# Fitting a nanobody to a helix and a strand of PurS

How does a protein grip a surface where acids, bases and greasy side chains lie side by side? That was the problem posed by this site on PurS, a subunit of phosphoribosylformylglycinamidine synthase from a candidate bacterial phylum. A helix, a neighbouring strand and nearby loops offered both charges, hydrophobic patches and exposed backbone.

Target sequence: MSGYLVKVLVEPRPGLLDPEGQAIERAIQELGLPEAHETSVGKLISFKLPGGSLEEVRERANWIGQKLLANPVIERFSLEVEAL

Starting nanobody, the binder: QVQLVESGGGSVQAGGSLRLSCAASGNTLSIQTMGWFRQAPGKEREGVAALQVYDRTTYYADSVKGRFTVSLDNAKNTVYLQMNSLKPEDTALYYCAATKYYGGDAVLDKREYDYWGQGTQVTVSA

Predicted starting complex, target first:
Amino acid sequence: MSGYLVKVLVEPRPGLLDPEGQAIERAIQELGLPEAHETSVGKLISFKLPGGSLEEVRERANWIGQKLLANPVIERFSLEVEAL
Amino acid sequence: QVQLVESGGGSVQAGGSLRLSCAASGNTLSIQTMGWFRQAPGKEREGVAALQVYDRTTYYADSVKGRFTVSLDNAKNTVYLQMNSLKPEDTALYYCAATKYYGGDAVLDKREYDYWGQGTQVTVSA
């Protein structure tokens, strides 16, 4: 039984400097999309969990995100959970 | 997408109580944080109280600690703000907000929120 695929997207909090995002944004604009803006760079951490329900798996994933995956001072995270 | 609808606003004399409700609909499983904000005329919208959905941690602005309580009814996808010992300074348009993000201590920062209701007016008379 497959369970769930969890994707945790960790992003910088709004308003923090993001030099990698700024450099990528300039490169996107130079490729011909000068209207690109608010470029942000984050991490996608994915893993699989067994579980009986989507809500149960989201709770467990939320715990992992807050305790391990995101630095709460400078980062925030969101979850996508997909049944397998 | 998430829609938020506030209710429960009104007028009350100082020392009174009101209970605000915010019903969420749409893709509510994506919501990790719900919060209450308020805006008095001529002032910036400020965070009042917030709740992390899955660990139930609550956060309060210093100006409302001990007087306001935020809570969640998961079965109804509804967050509440119980406001006690109301003061004229609490007069404002109160907004419900929600986000897919877990942001720790930043949950009273309006920039963290993706979805907003239209607001409900609270007026507290001296």

Every structure and binding change here came from a computational model judging predicted interfaces, and none was measured. Residues are numbered sequentially along each chain, without an antibody numbering scheme.

At the start, the binder's CDR1 and CDR2 met the target's helix around R58, N62 and Q66, while CDR3 lay along the target's strand at R76 to S78. Each variant was built on the running best and compared with it.

## L29I and G103A

The first variant combined L29I in CDR1 with G103A in CDR3, and was predicted to be advantageous. The binder's L29 had made a backbone hydrogen bond to the target's R58, whereas I29 packed against that residue. A103, like the glycine before it, only grazed the target. Further along, the binder's D105 gained a backbone-to-backbone hydrogen bond with the target's P72. Alanine may have steadied the loop, but neither replacement could be credited alone. Both were carried forward.

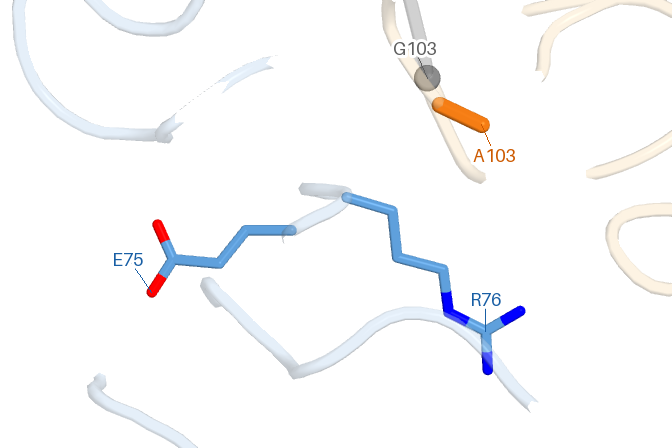
G103A near the target's E75 and R76, with the old side chain gray, the new one orange and target residues blue. Throughout, dashed lines are the polar contacts of just the one model drawn; the discussion ignores those that don't recur across predictions.

## Y102R and D105K

With Y102R and D105K in CDR3, the modelled interaction got weaker. R102 kept the tyrosine's contacts and added hydrogen bonds to the target's N62 and Q66. K105 held on to the target's P72 and also packed against V73. However, the binder's Q52 and D55 lost their bonds to the helix. Extra positive charge may also have suited this arginine-rich surface poorly. The pair was dropped.

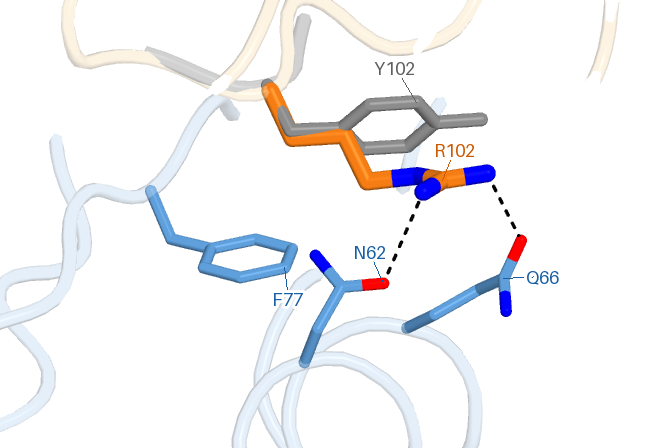
Y102R beside the target's N62, Q66 and F77.

## Q32V

The CDR1 replacement Q32V was predicted to be harmful. Glutamine had hydrogen-bonded to the backbone of the target's F77 and packed against L79. Valine did neither and merely brushed the target's R58. It was probably too short to reach the strand, and Q32 stayed.

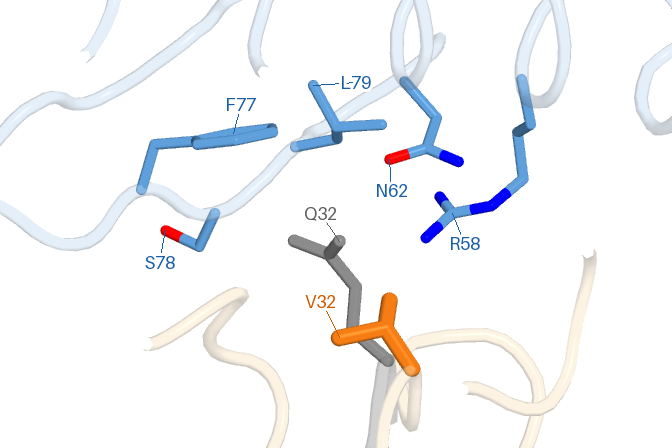
Q32V with the target's R58, N62, F77, S78 and L79.

## Y101Q

Y101Q, in CDR3, was predicted to diminish binding. The tyrosine had hydrogen-bonded to the target's E11 and lain across E11, R76, F77 and S78. Glutamine found a hydrogen bond to the F77 backbone but packed only against R76, and the binder's K100 lost its contact with S78. A flexible amide apparently could not stand in for a broad ring, so the tyrosine was retained.

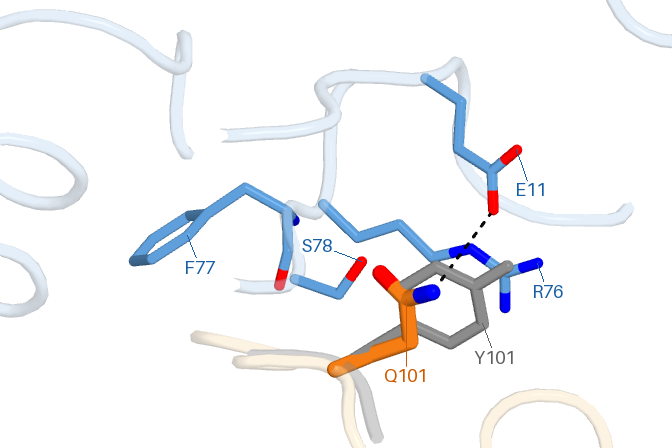
Y101Q with the target's E11, R76, F77 and S78.

## Y102N

At the next CDR3 position, Y102N was predicted to boost binding. Asparagine gave up the tyrosine's packing on the target's Q66 but hydrogen-bonded to both N62 and Q66, keeping the packing and backbone pairing with F77. The binder's D55 lost its bond to Q66, while its E112 gained a salt bridge with the target's R13.

Arginine had reached the same helix residues, though alongside another replacement. Asparagine plausibly suited this spot because it could link helix and strand without bulk or charge. This variant became the running best.

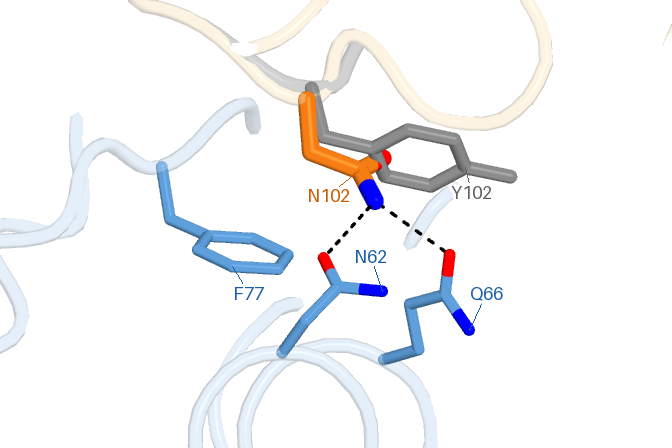
Y102N beside the target's N62, Q66 and F77.

## Q52L and D105T

Pairing Q52L in CDR2 with D105T in CDR3 was predicted to be damaging. Leucine could not make the glutamine's hydrogen bond to the target's N62 and only skimmed Q66. Threonine preserved the aspartate's contacts with the target's P72 and added a hydrogen bond to its backbone. The lost helix bond or the lost negative charge could have been responsible, and neither replacement was kept.

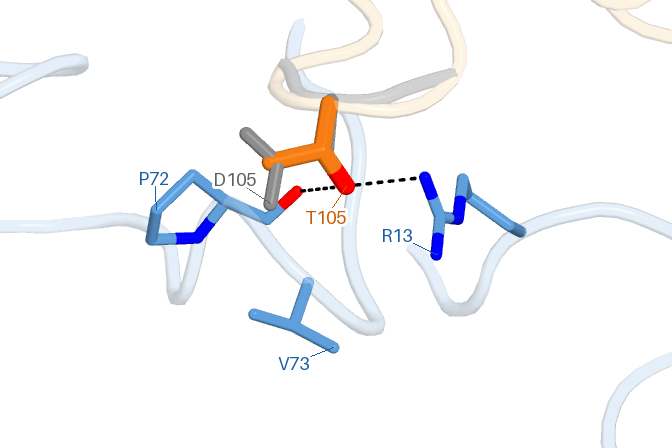
D105T near the target's R13, P72 and V73.

## Y101K

The modelled interaction got much weaker with Y101K. Lysine formed a salt bridge with the target's E11, but it also brought positive charge close to R76 and gave up the ring's packing on E11, F77 and S78. The acid thus came with a basic neighbour, and repulsion together with lost packing probably outweighed the new bridge. The running best was unchanged.

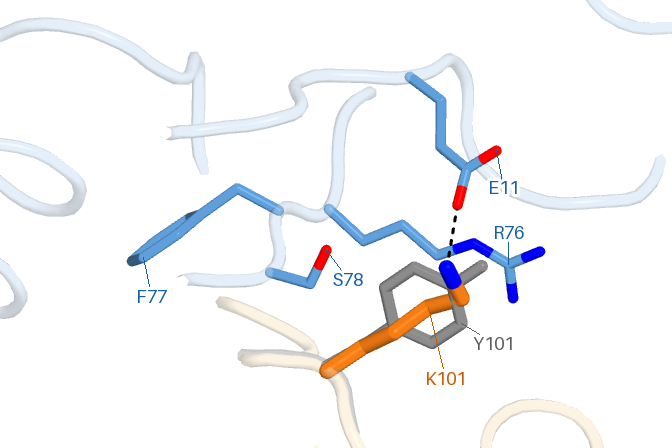
Y101K with the target's E11, R76, F77 and S78.

## I29F

Back in CDR1, I29F was predicted to be tolerated, with essentially no change. Isoleucine had packed against the target's R58, and phenylalanine made only glancing contact with it. That packing therefore seemed to contribute little. With nothing gained, I29 remained.

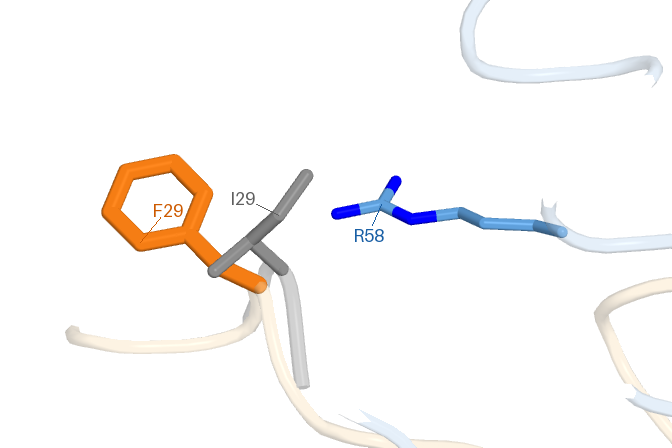
I29F near the target's R58.

## Y101R and N102W

A double replacement in CDR3, Y101R with N102W, was predicted to be severely damaging. R101 packed on the target's R76 and F77, but it lost the bond to E11 and set like charges close together at R76. W102 kept the backbone pairing with F77 and spread over the target's Q66, A70 and P72, at the expense of asparagine's hydrogen bonds to the helix. The blame could not be divided, and both were discarded.

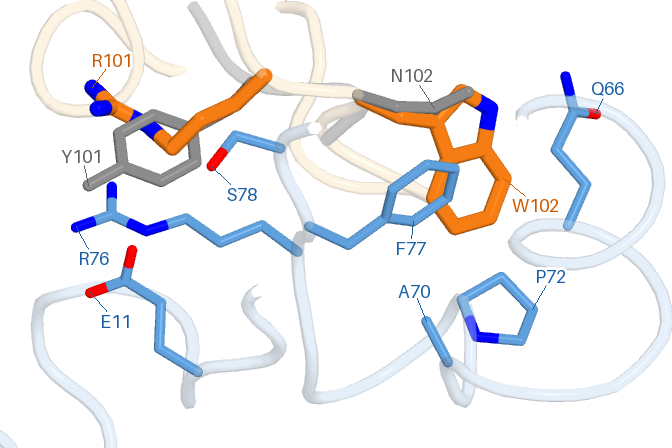
N102W and Y101R with the target's E11, Q66, A70, P72, R76, F77 and S78.

## Y101R and A106G

Combining Y101R with A106G, also in CDR3, was predicted to diminish binding. Arginine again sat close to the target's R76 and lacked the tyrosine's contacts with E11 and S78. Glycine largely gave up the alanine's packing on the target's R13. Earlier results made position 101 the likelier cause, although this variant did not isolate it. The pair was set aside.

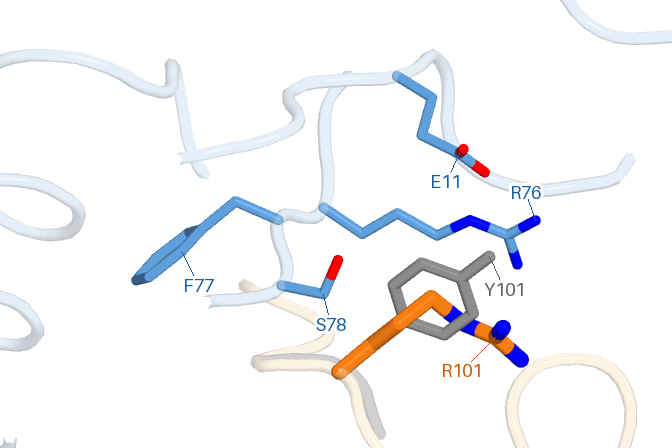
Y101R with the target's E11, R76, F77 and S78.

## D105G

On its own, the CDR3 replacement D105G was predicted to be harmful. Aspartate had packed against the target's P72 and paired with its backbone, and glycine lost both contacts. Since glycine can make backbone bonds too, the loop had presumably loosened or shifted. Negative charge may also have mattered, as the lysine and threonine variants kept these contacts yet fared worse, albeit with second replacements. D105 stayed.

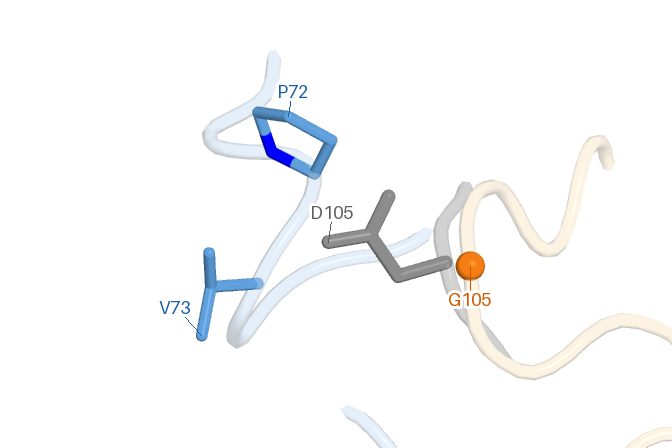
D105G near the target's P72 and V73.

## A103F and D105S

A103F and D105S, both in CDR3, together made the modelled interaction far weaker. Phenylalanine packed against the target's R76, which alanine had only grazed, but serine had no lasting contact with the target, so the hold on P72 was gone. The binder's N102 also lost its bond to the target's N62. Either the added bulk or the missing aspartate could have displaced the loop. Neither went forward.

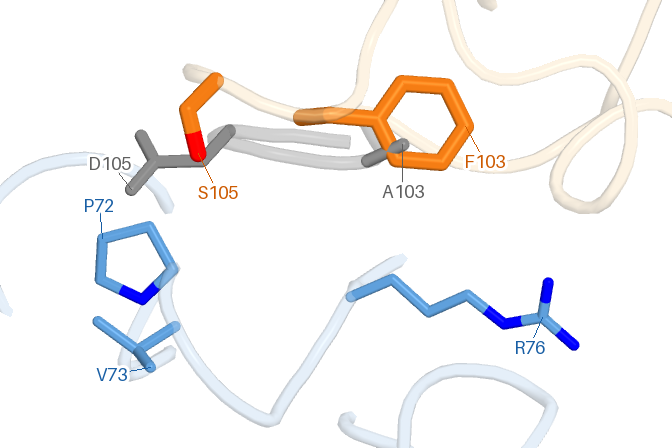
A103F and D105S near the target's P72, V73 and R76.

## I29S and A106G

I29S in CDR1, together with A106G in CDR3, was predicted to be helpful. Position 29 traded packing on the target's R58 for a backbone hydrogen bond to it, and G106 again drew away from the target's R13. The binder's D105 added packing on the target's V73, and its R111 no longer sat near the like-charged R13. Smaller residues may have let the loops settle, though their shares were unresolved. Both entered the running best.

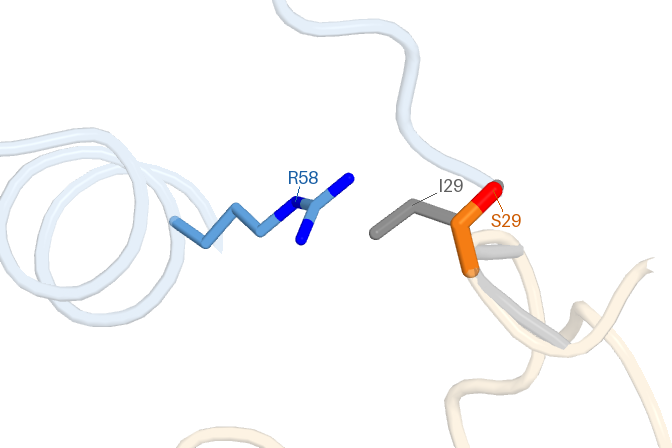
I29S beside the target's R58.

## I31T

The CDR1 replacement I31T was predicted to be harmless, leaving binding about where it had been. Neither isoleucine nor threonine made a persistent contact with the target, which probably explained the indifference. I31 was left in place.

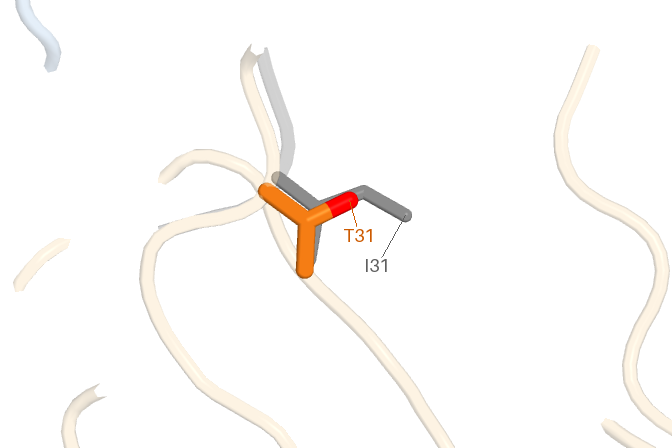
I31T, with no target residue near enough to be drawn.

## Y101K

Made on the updated running best, Y101K was predicted to diminish binding sharply. By now the tyrosine hydrogen-bonded to both E11 and R76 of the target, besides covering the strand. Lysine retained only packing on R76, with like charges close together and this time no salt bridge to E11. The tyrosine was kept.

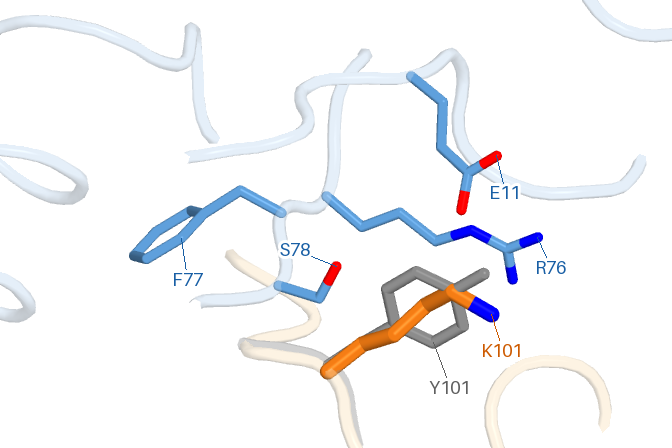
Y101K with the target's E11, R76, F77 and S78.

## Q32L

With Q32L in CDR1, the modelled interaction got stronger. Glutamine at this stage only packed against the target's L79, whereas leucine packed against both F77 and L79. Nearby, the binder's S30 gained a backbone hydrogen bond to the target's R58, and its Y54 left L79 and bonded to the target's E55 and R58. The gain came even though the binder's Y101 lost its bond to the target's E11.

Leucine extends one carbon further than valine, which suggested that this hydrophobic patch needed reach as well as a nonpolar side chain. The replacement was carried forward.

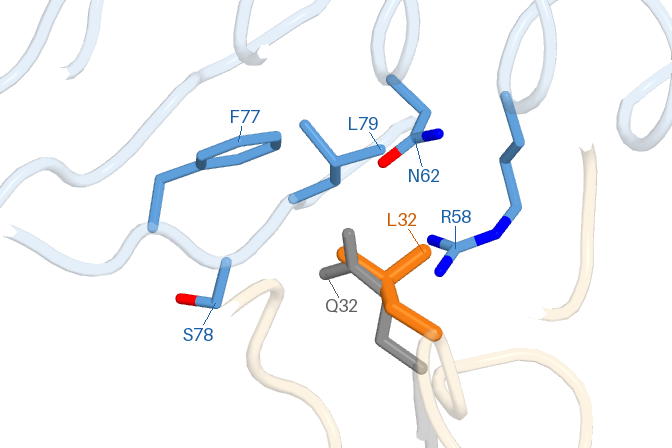
Q32L with the target's R58, N62, F77, S78 and L79.

## The final design

That variant was the best overall. It differed from the start by L29S, Q32L, Y102N, G103A and A106G, and it was predicted to bind far better, with a confidently modelled interface.

Final sequence: QVQLVESGGGSVQAGGSLRLSCAASGNTSSILTMGWFRQAPGKEREGVAALQVYDRTTYYADSVKGRFTVSLDNAKNTVYLQMNSLKPEDTALYYCAATKYNAGDGVLDKREYDYWGQGTQVTVSA

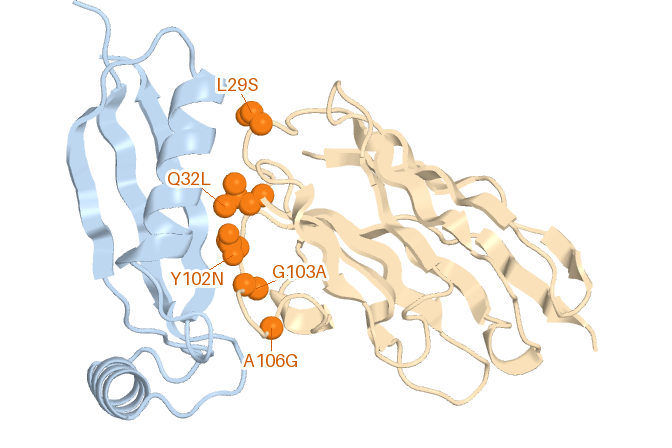
The whole final complex, with the target pale blue, the binder pale orange and the side chains that differ from the start as orange spheres.

## What this target wanted from a binder

Along the target's strand, the predictions favored tyrosine at binder position 101, lying over R76 and S78, and leucine at 32, reaching F77 and L79. They favored a compact amide at 102, bonding to the target's N62 and Q66 while its backbone paired with F77, and aspartate at 105, against the target's P72 and V73.

Other contacts came from positions never varied. The binder's Y54 and D55 held the helix, K100 touched the target's S78, and E112 formed a salt bridge with the target's R76. Binder position 29 did not appear to need a large hydrophobic residue, and 31 accepted threonine as readily as isoleucine. Small residues at 103 and 106 were supported only in combination with other replacements.

The predictions argued against losing the ring at 101, especially for a positive charge beside the target's R76, and against valine at 32 or glycine at 105. Bulky replacements at 102 and 103 appeared only in pairs that fared worse, so they remained suspect rather than excluded.